# Tuning a minibinder against a DUF4259 domain-containing protein

The binder covers a surface built from two parts of its target, a DUF4259 domain-containing protein from Streptosporangiaceae: the N-terminal loop and a helical patch near the C-terminus. Both mix hydrophobic side chains with acidic ones.

Target sequence: MGAWDLGPFDNDGALDLLGHLDGRADLATALAGALREVLDQDDYVEGPDMAGGVALACLAVARLAGAETVALTDPVAVRWLETNPFEVDEELRGLATGVLDRAADPGDNELYDLWEDAGVLDKWLATLAPYRRALVG

Starting binder, 66 residues: NPFEGLSPAERRLKLKRGLTKIAFVTMIDLILFALEYIPSEEERAEAIAAAKSQYRLAMRLINANV

The binder's first helix sets Phe24, Val25 and Ile28 against the patch formed by the target's Leu114, Trp115, Asp117 and Ala118. Its second helix reaches the target's Met1, Gly2, Trp4 and Asp12.

All structures and outcomes here come from a prediction model, and none has been tested experimentally. Each candidate mutates the parent sequence, the best binder so far, and is compared with it.

## Along the first helix

Probably, combining T20M, V25R and I31F leaves the binder holding the target far less tightly. The model cannot place this candidate reliably. In the parent, Val25 lies against the target's Asp117 and Ala118, and Ile31 against its Trp4. Larger side chains may crowd either site, but their effects cannot be separated.

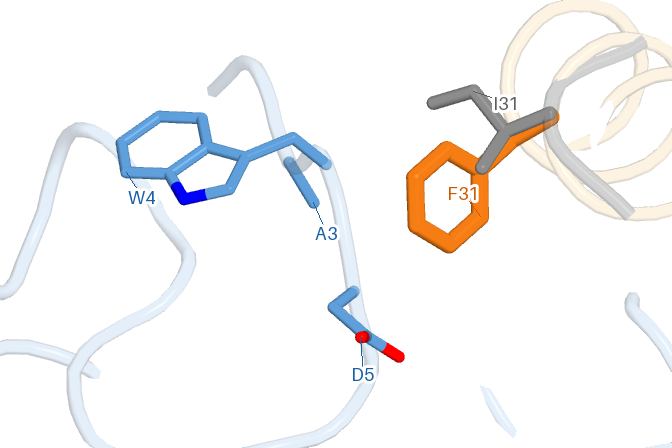
I31F overlaid on the parent's pose near the target's Ala3, Trp4 and Asp5, with the old side chain gray, the new one orange and target residues blue. Throughout, dashed lines are the polar contacts of just the one model drawn; the text follows the consensus of the predictions, so the two can differ.

For T20K, K21R and Q54L together, the predicted effect on affinity is strongly detrimental. The binder's Lys21 forms a salt bridge with the target's Asp117, while Thr20 only grazes the target and Gln54 makes no lasting contact. Arginine preserves the charge at 21, yet no dependable complex emerges, and the old contacts do not explain why.

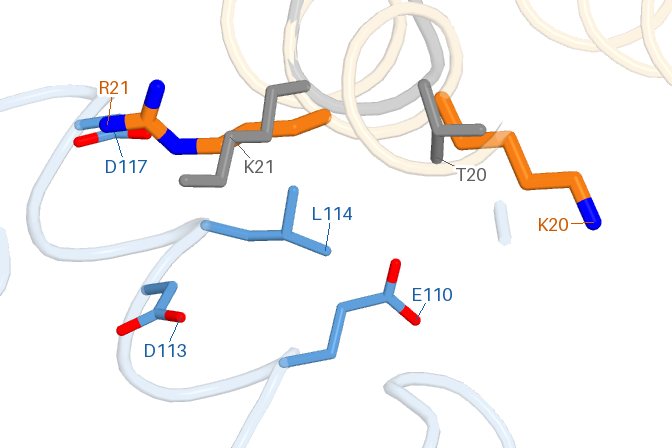
K21R and T20K overlaid on the parent's pose near the target's Glu110, Leu114 and Asp117.

With T20L, K21E and Y55F, the binder is expected to associate much less readily. Its placement becomes uncertain. Glutamate at 21 would face the like-charged Asp117 of the target, and phenylalanine at 55 lacks the hydroxyl for hydrogen bonding to the target's Met1 backbone. Either could contribute.

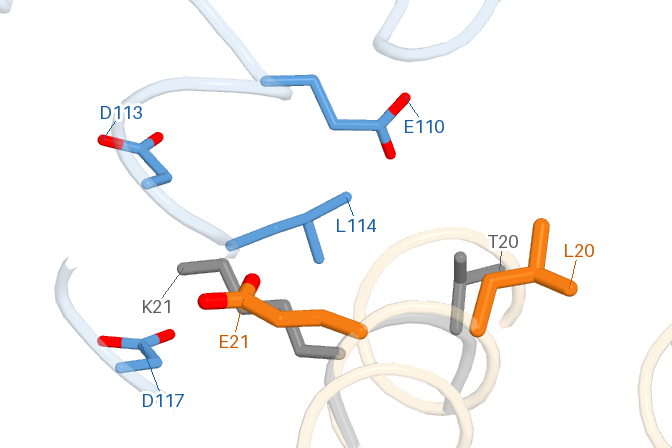
K21E and T20L overlaid on the parent's pose near the target's Glu110, Leu114 and Asp117.

## Facing the target's Leu114 and Trp115

The F24L variant is predicted to bind far less tightly than the parent sequence. The binder's Phe24 rests on the target's Leu114 and Trp115, and replacing it is enough to leave the complex unresolved. Leucine is hydrophobic too, which suggests that the ring's size and flat shape matter.

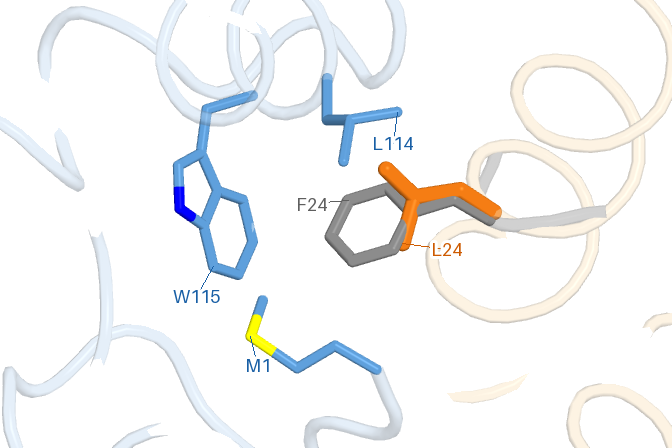
F24L overlaid on the parent's pose near the target's Met1, Leu114 and Trp115.

F24Y, I28V and R56Y together probably weaken binding greatly. No convincing arrangement is found. Besides altering the ring, this candidate shortens Ile28, which meets the target's Trp115 and Ala118, and removes Arg56's salt bridge to the target's Asp12.

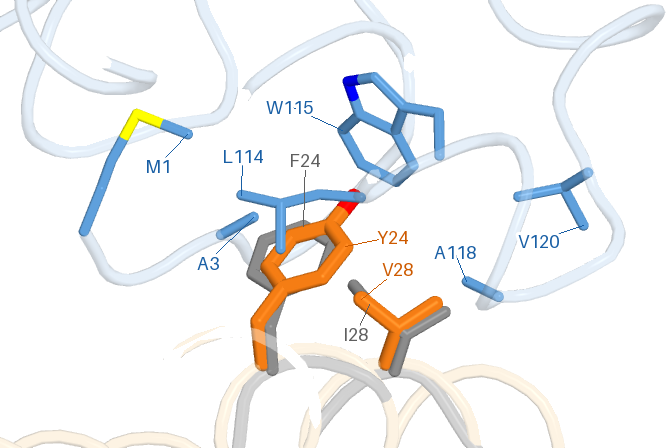
F24Y and I28V overlaid on the parent's pose near the target's Leu114, Trp115 and Ala118.

For F24Y alone, the computed effect on affinity is also severely detrimental. One added hydroxyl leaves the model unsure where the binder sits, so this mutation could account for the previous result. The site beside the target's Leu114 and Trp115 may have no room or partner for a polar tip.

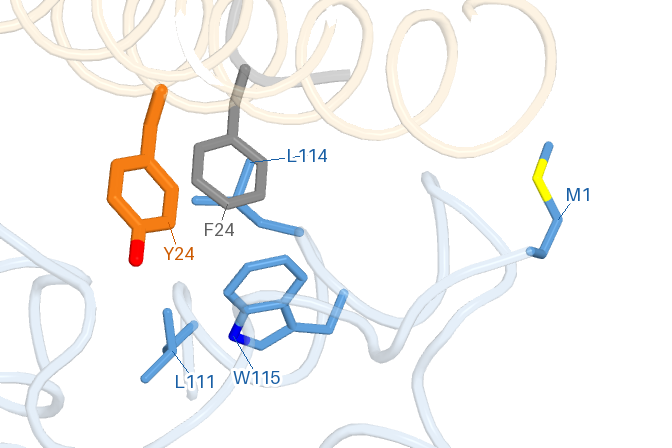
F24Y near the target's Leu111, Leu114 and Trp115.

A binder carrying K21F, F24L and D29G is predicted to associate far less readily. It finds no settled position, as with F24L alone. That leaves little to learn about phenylalanine at 21 or about replacing Asp29, which only brushes the target's Ala118.

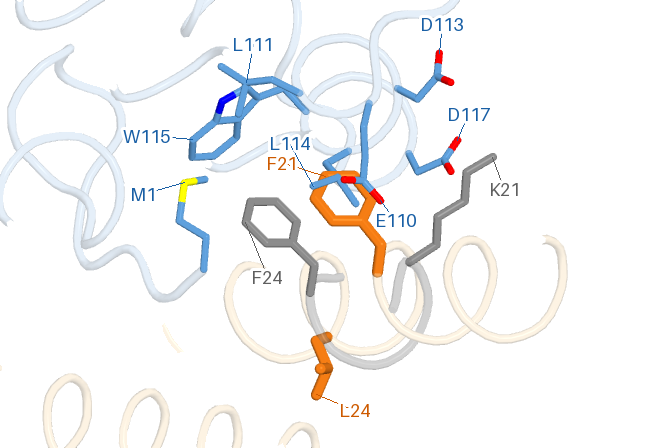
K21F and F24L overlaid on the parent's pose near the target's Leu114, Trp115 and Asp117.

## From the target's Tyr44 to its N-terminal loop

The R17Q variant is predicted to bind much more tightly, and becomes the parent sequence. Arginine lay against the target's Tyr44, whereas glutamine only skims Tyr44 and Glu110, and the binder shifts. Its Thr20 now meets the target's Leu114, Phe24 reaches Ala118, and Ile28 reaches Val120.

Meanwhile, the binder's Lys21 leaves the target's Leu114, and its Met27 leaves Gly2 and Ala3. The gain plausibly comes from better seating on the hydrophobic patch, since glutamine itself contributes little contact.

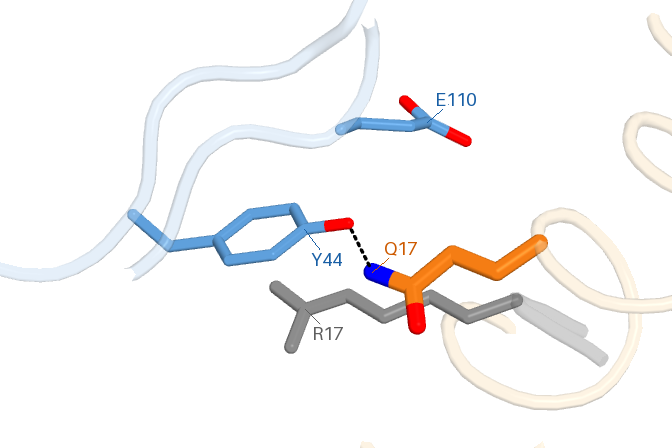
R17Q near the target's Tyr44 and Glu110.

Probably, I28L leaves the binder gripping the target far less tightly. Isoleucine fits against the target's Trp115, Ala118 and Val120, but leucine yields no trustworthy complex. The two are isomers, so the site likely reads where the side chain branches.

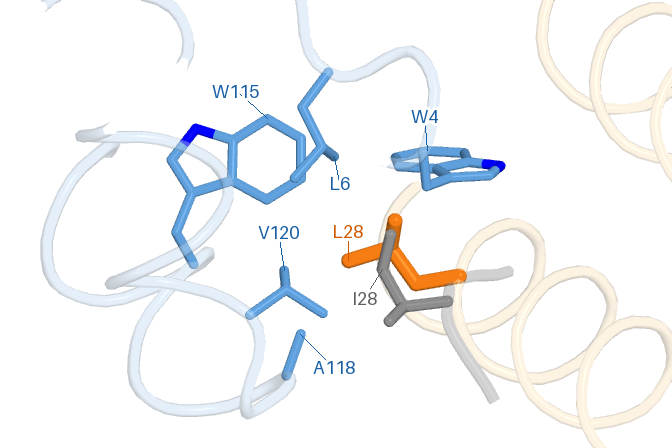
I28L near the target's Trp115, Ala118 and Val120.

For L13V, Q17R and L35Y together, the expected effect on affinity is beneficial, and all three enter the parent sequence. The binder's Leu35 touched the target's Ala3. Tyr35 lies against Trp4 and hydrogen bonds to the backbone of Ala3 and Asp5, a sensible match for a loop with accessible backbone groups.

The restored Arg17 meets the target's Tyr44 and forms a salt bridge with its Glu46, while Val13 makes no lasting contact. No mutation can claim the gain alone, but arginine's return suggests that the best residue at 17 depends on its context.

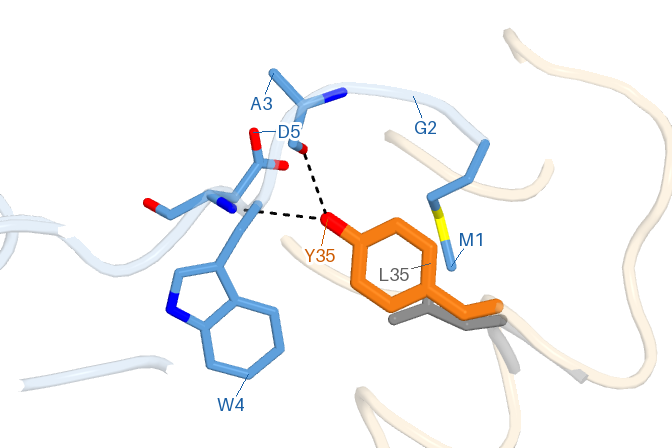
L35Y near the target's Ala3, Trp4 and Asp5.

With I28L, L32F and Y35L, the binder is modelled as associating much less readily. Its position is again uncertain. This candidate gives up Tyr35's hydrogen bonds and enlarges Leu32, which touches the target's Trp4 and Val120, though I28L was already damaging by itself.

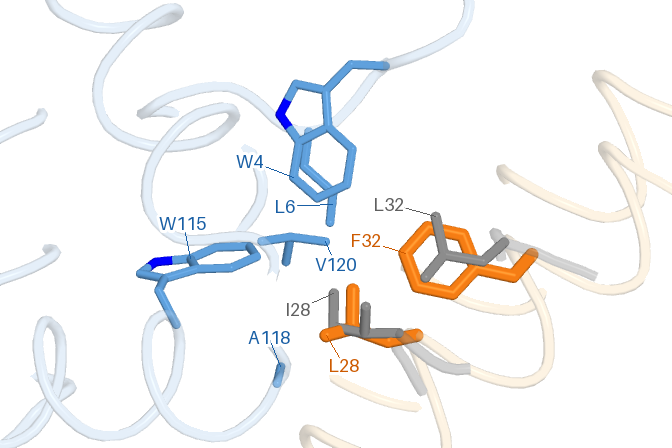
I28L and L32F near the target's Trp4, Trp115 and Val120.

## The acidic rim and its neighbors

The R17N, V25L and L32H variant is predicted to bind far less tightly than the parent sequence. No reliable binding mode appears. Asparagine cannot keep the salt bridge to the target's Glu46, but glutamine was accepted at 17 earlier. Extra bulk at 25, or a polar histidine beside the target's Trp4 and Val120, may matter more.

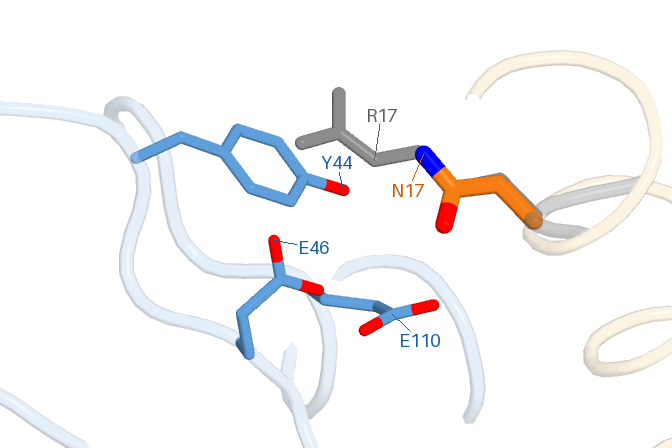
R17N overlaid on the parent's pose near the target's Tyr44, Glu46 and Glu110.

R17M, T20M and I48K together probably loosen binding greatly. The model cannot settle on a complex. The binder's Ile48 has no persistent target contact at this stage, but its small Thr20 sits against the target's Leu114, where methionine may be too long. Position 17 also loses its charge, so the cause stays open.

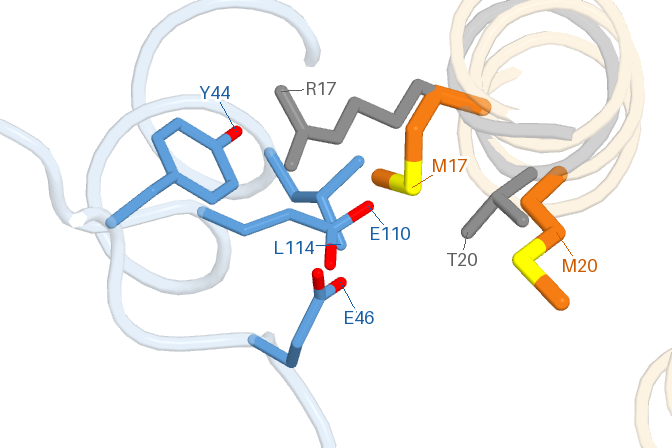
R17M and T20M overlaid on the parent's pose near the target's Tyr44, Glu46 and Leu114.

For K21R, F24K and R56H, the predicted effect on affinity is sharply detrimental. The complex is poorly defined. Lysine at 24 would bring a charge against the target's Leu114, Trp115 and Ala118, a likely problem given the milder changes rejected there. Histidine at 56 also shortens the reach toward the target's Asp12.

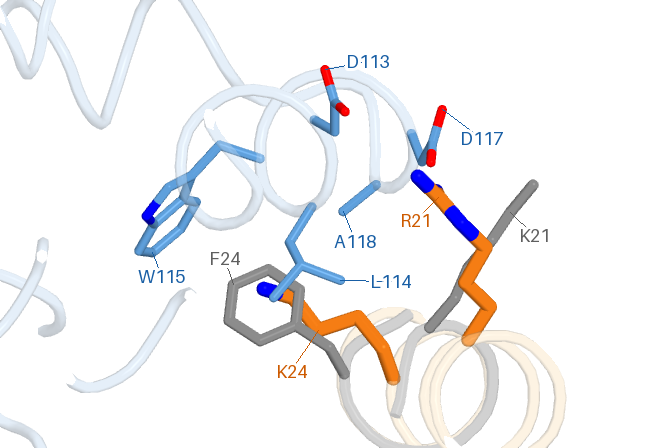
F24K and K21R overlaid on the parent's pose near the target's Leu114, Trp115 and Asp117.

A binder with K21Y, V25A and I48L is expected to associate far less readily. It has no dependable placement. A bulky ring replaces the lysine paired with the target's Asp117, and alanine offers less surface than Val25 to the target's Asp117 and Ala118. Crowding and lost packing are both possible.

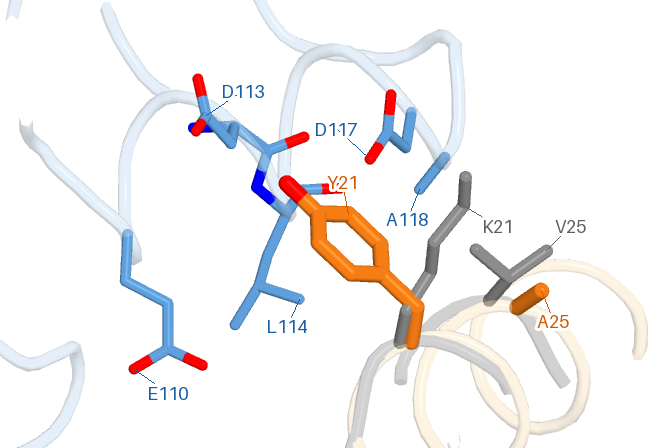
K21Y and V25A overlaid on the parent's pose near the target's Leu114, Asp117 and Ala118.

## Around the target's Trp4 and the helical patch

The G18A, T20Y and Y35R variant is predicted to bind much less tightly. Here the new contacts can be read. Tyr20 spreads across the target's Gly47, Pro48, Glu110 and Leu114, while Ala18 stays clear of the target, as glycine did.

Arg35 forms a salt bridge with the target's Asp5 but loses tyrosine's backbone hydrogen bonds and its contact with Trp4. The binder's Ile31 also leaves Trp4. The added contacts apparently fail to repay a looser hold on this loop.

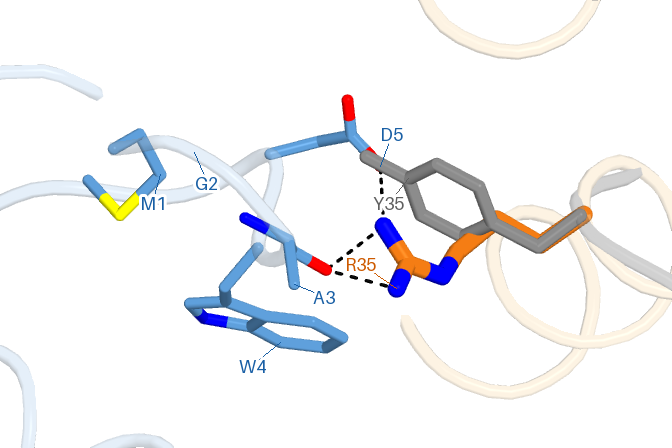
Y35R near the target's Ala3, Trp4 and Asp5.

Probably, V13K leaves the binder holding the target about as tightly as before. Neither valine nor lysine at 13 keeps contact with the target, which fits the neutral result. The parent sequence is unchanged.

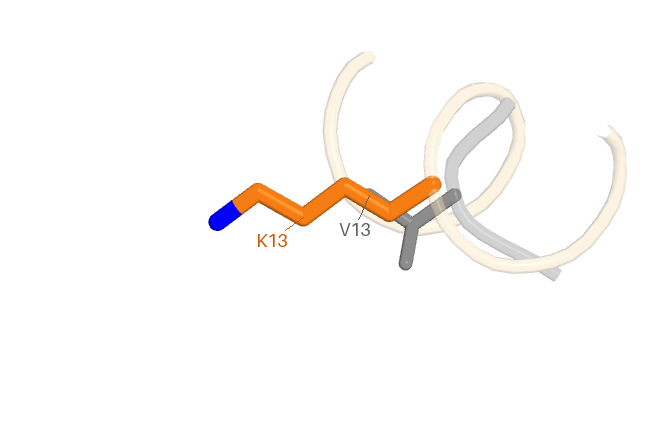
V13K, with no target residue close enough to draw.

For V13K, K21A and L32I together, the computed effect on affinity is beneficial, and this candidate becomes the parent sequence. Ala21 only grazes the target's Leu114 and Asp117, giving up lysine's salt bridge. Ile32 keeps leucine's contact with the target's Trp4 but not with Val120. The binder's Ile28 also leaves Val120, and its Arg17 loses the salt bridge to the target's Glu46.

In exchange, the binder's Tyr35 gains packing and a further hydrogen bond with the target's Asp5, and its Lys52 hydrogen bonds to the backbone of the target's Asp10. V13K alone was neutral, so K21A, L32I or the combination probably helps the binder settle toward the N-terminal loop.

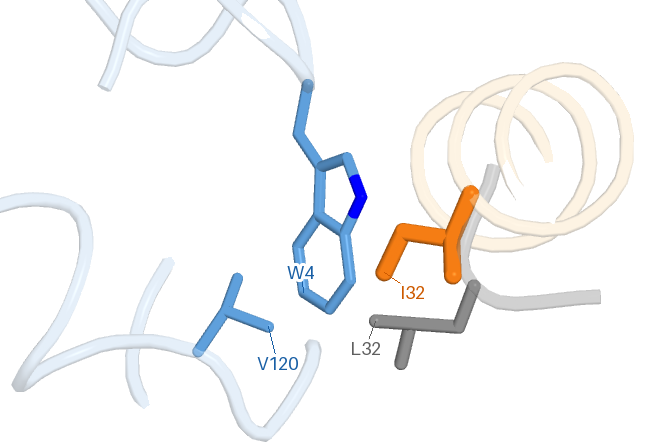
L32I near the target's Trp4 and Val120.

With A21E, F24V and E36D, the binder is predicted to associate far less readily. The model offers no firm placement. Valine removes the ring that covers the target's Leu114, Trp115 and Ala118, and glutamate brings negative charge near its Asp117. Both seem likelier causes than shortening Glu36, which scarcely reaches the target's Trp4.

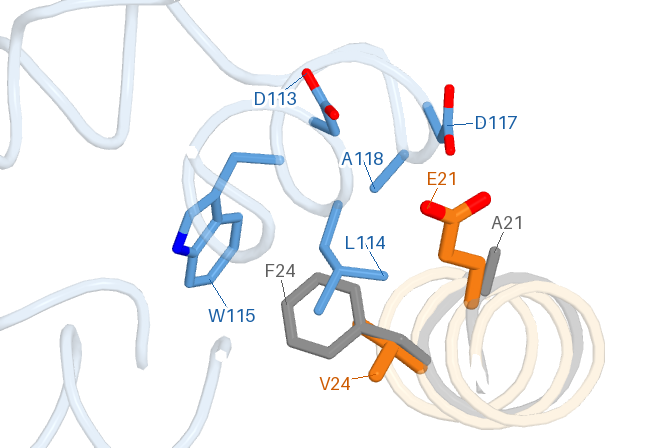
F24V and A21E overlaid on the parent's pose near the target's Leu114, Trp115 and Asp117.

## What this target wants

The best design differs from the start by L13K, K21A, L32I and L35Y. It is predicted to bind far more tightly, with a confidently modelled interface.

Final sequence: NPFEGLSPAERRKKLKRGLTAIAFVTMIDLIIFAYEYIPSEEERAEAIAAAKSQYRLAMRLINANV

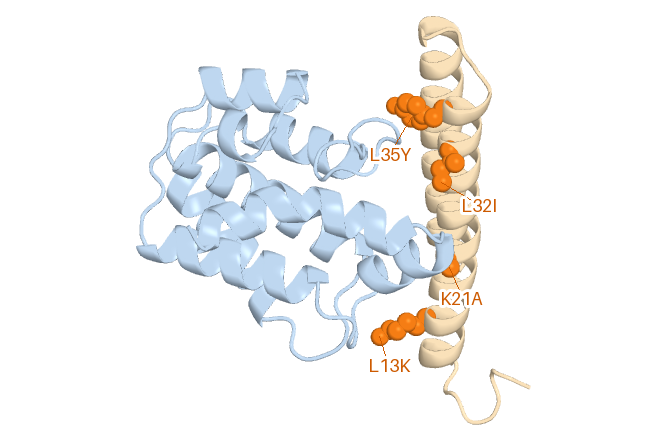
The whole final complex, with the target pale blue, the binder pale orange and side chains that differ from the start as orange spheres.

The predictions favor a precisely shaped hydrophobic center, with the binder's Phe24 and Ile28 on the target's Leu114, Trp115 and Ala118. The binder's compact Thr20 and Val25 flank them, though neither was varied alone. At the target's N-terminal loop, the preferred design sets Ile31 and Ile32 against Trp4, while Tyr35 supplies both a ring for packing and a hydroxyl for hydrogen bonding.

Long, positive side chains suit the acidic edge. The binder's Lys52 pairs with the target's Asp5, and its Arg56 with Asp12 and Asp16. Position 17, beside the target's Tyr44, takes arginine or glutamine depending on context, and alanine serves at 21 without any salt bridge.

The predictions argue most clearly against replacing the binder's Phe24 or Ile28, even with close relatives. Evidence from combined mutations also discourages larger residues at 20, bulky or acidic ones at 21, and trading away the tyrosine at 35.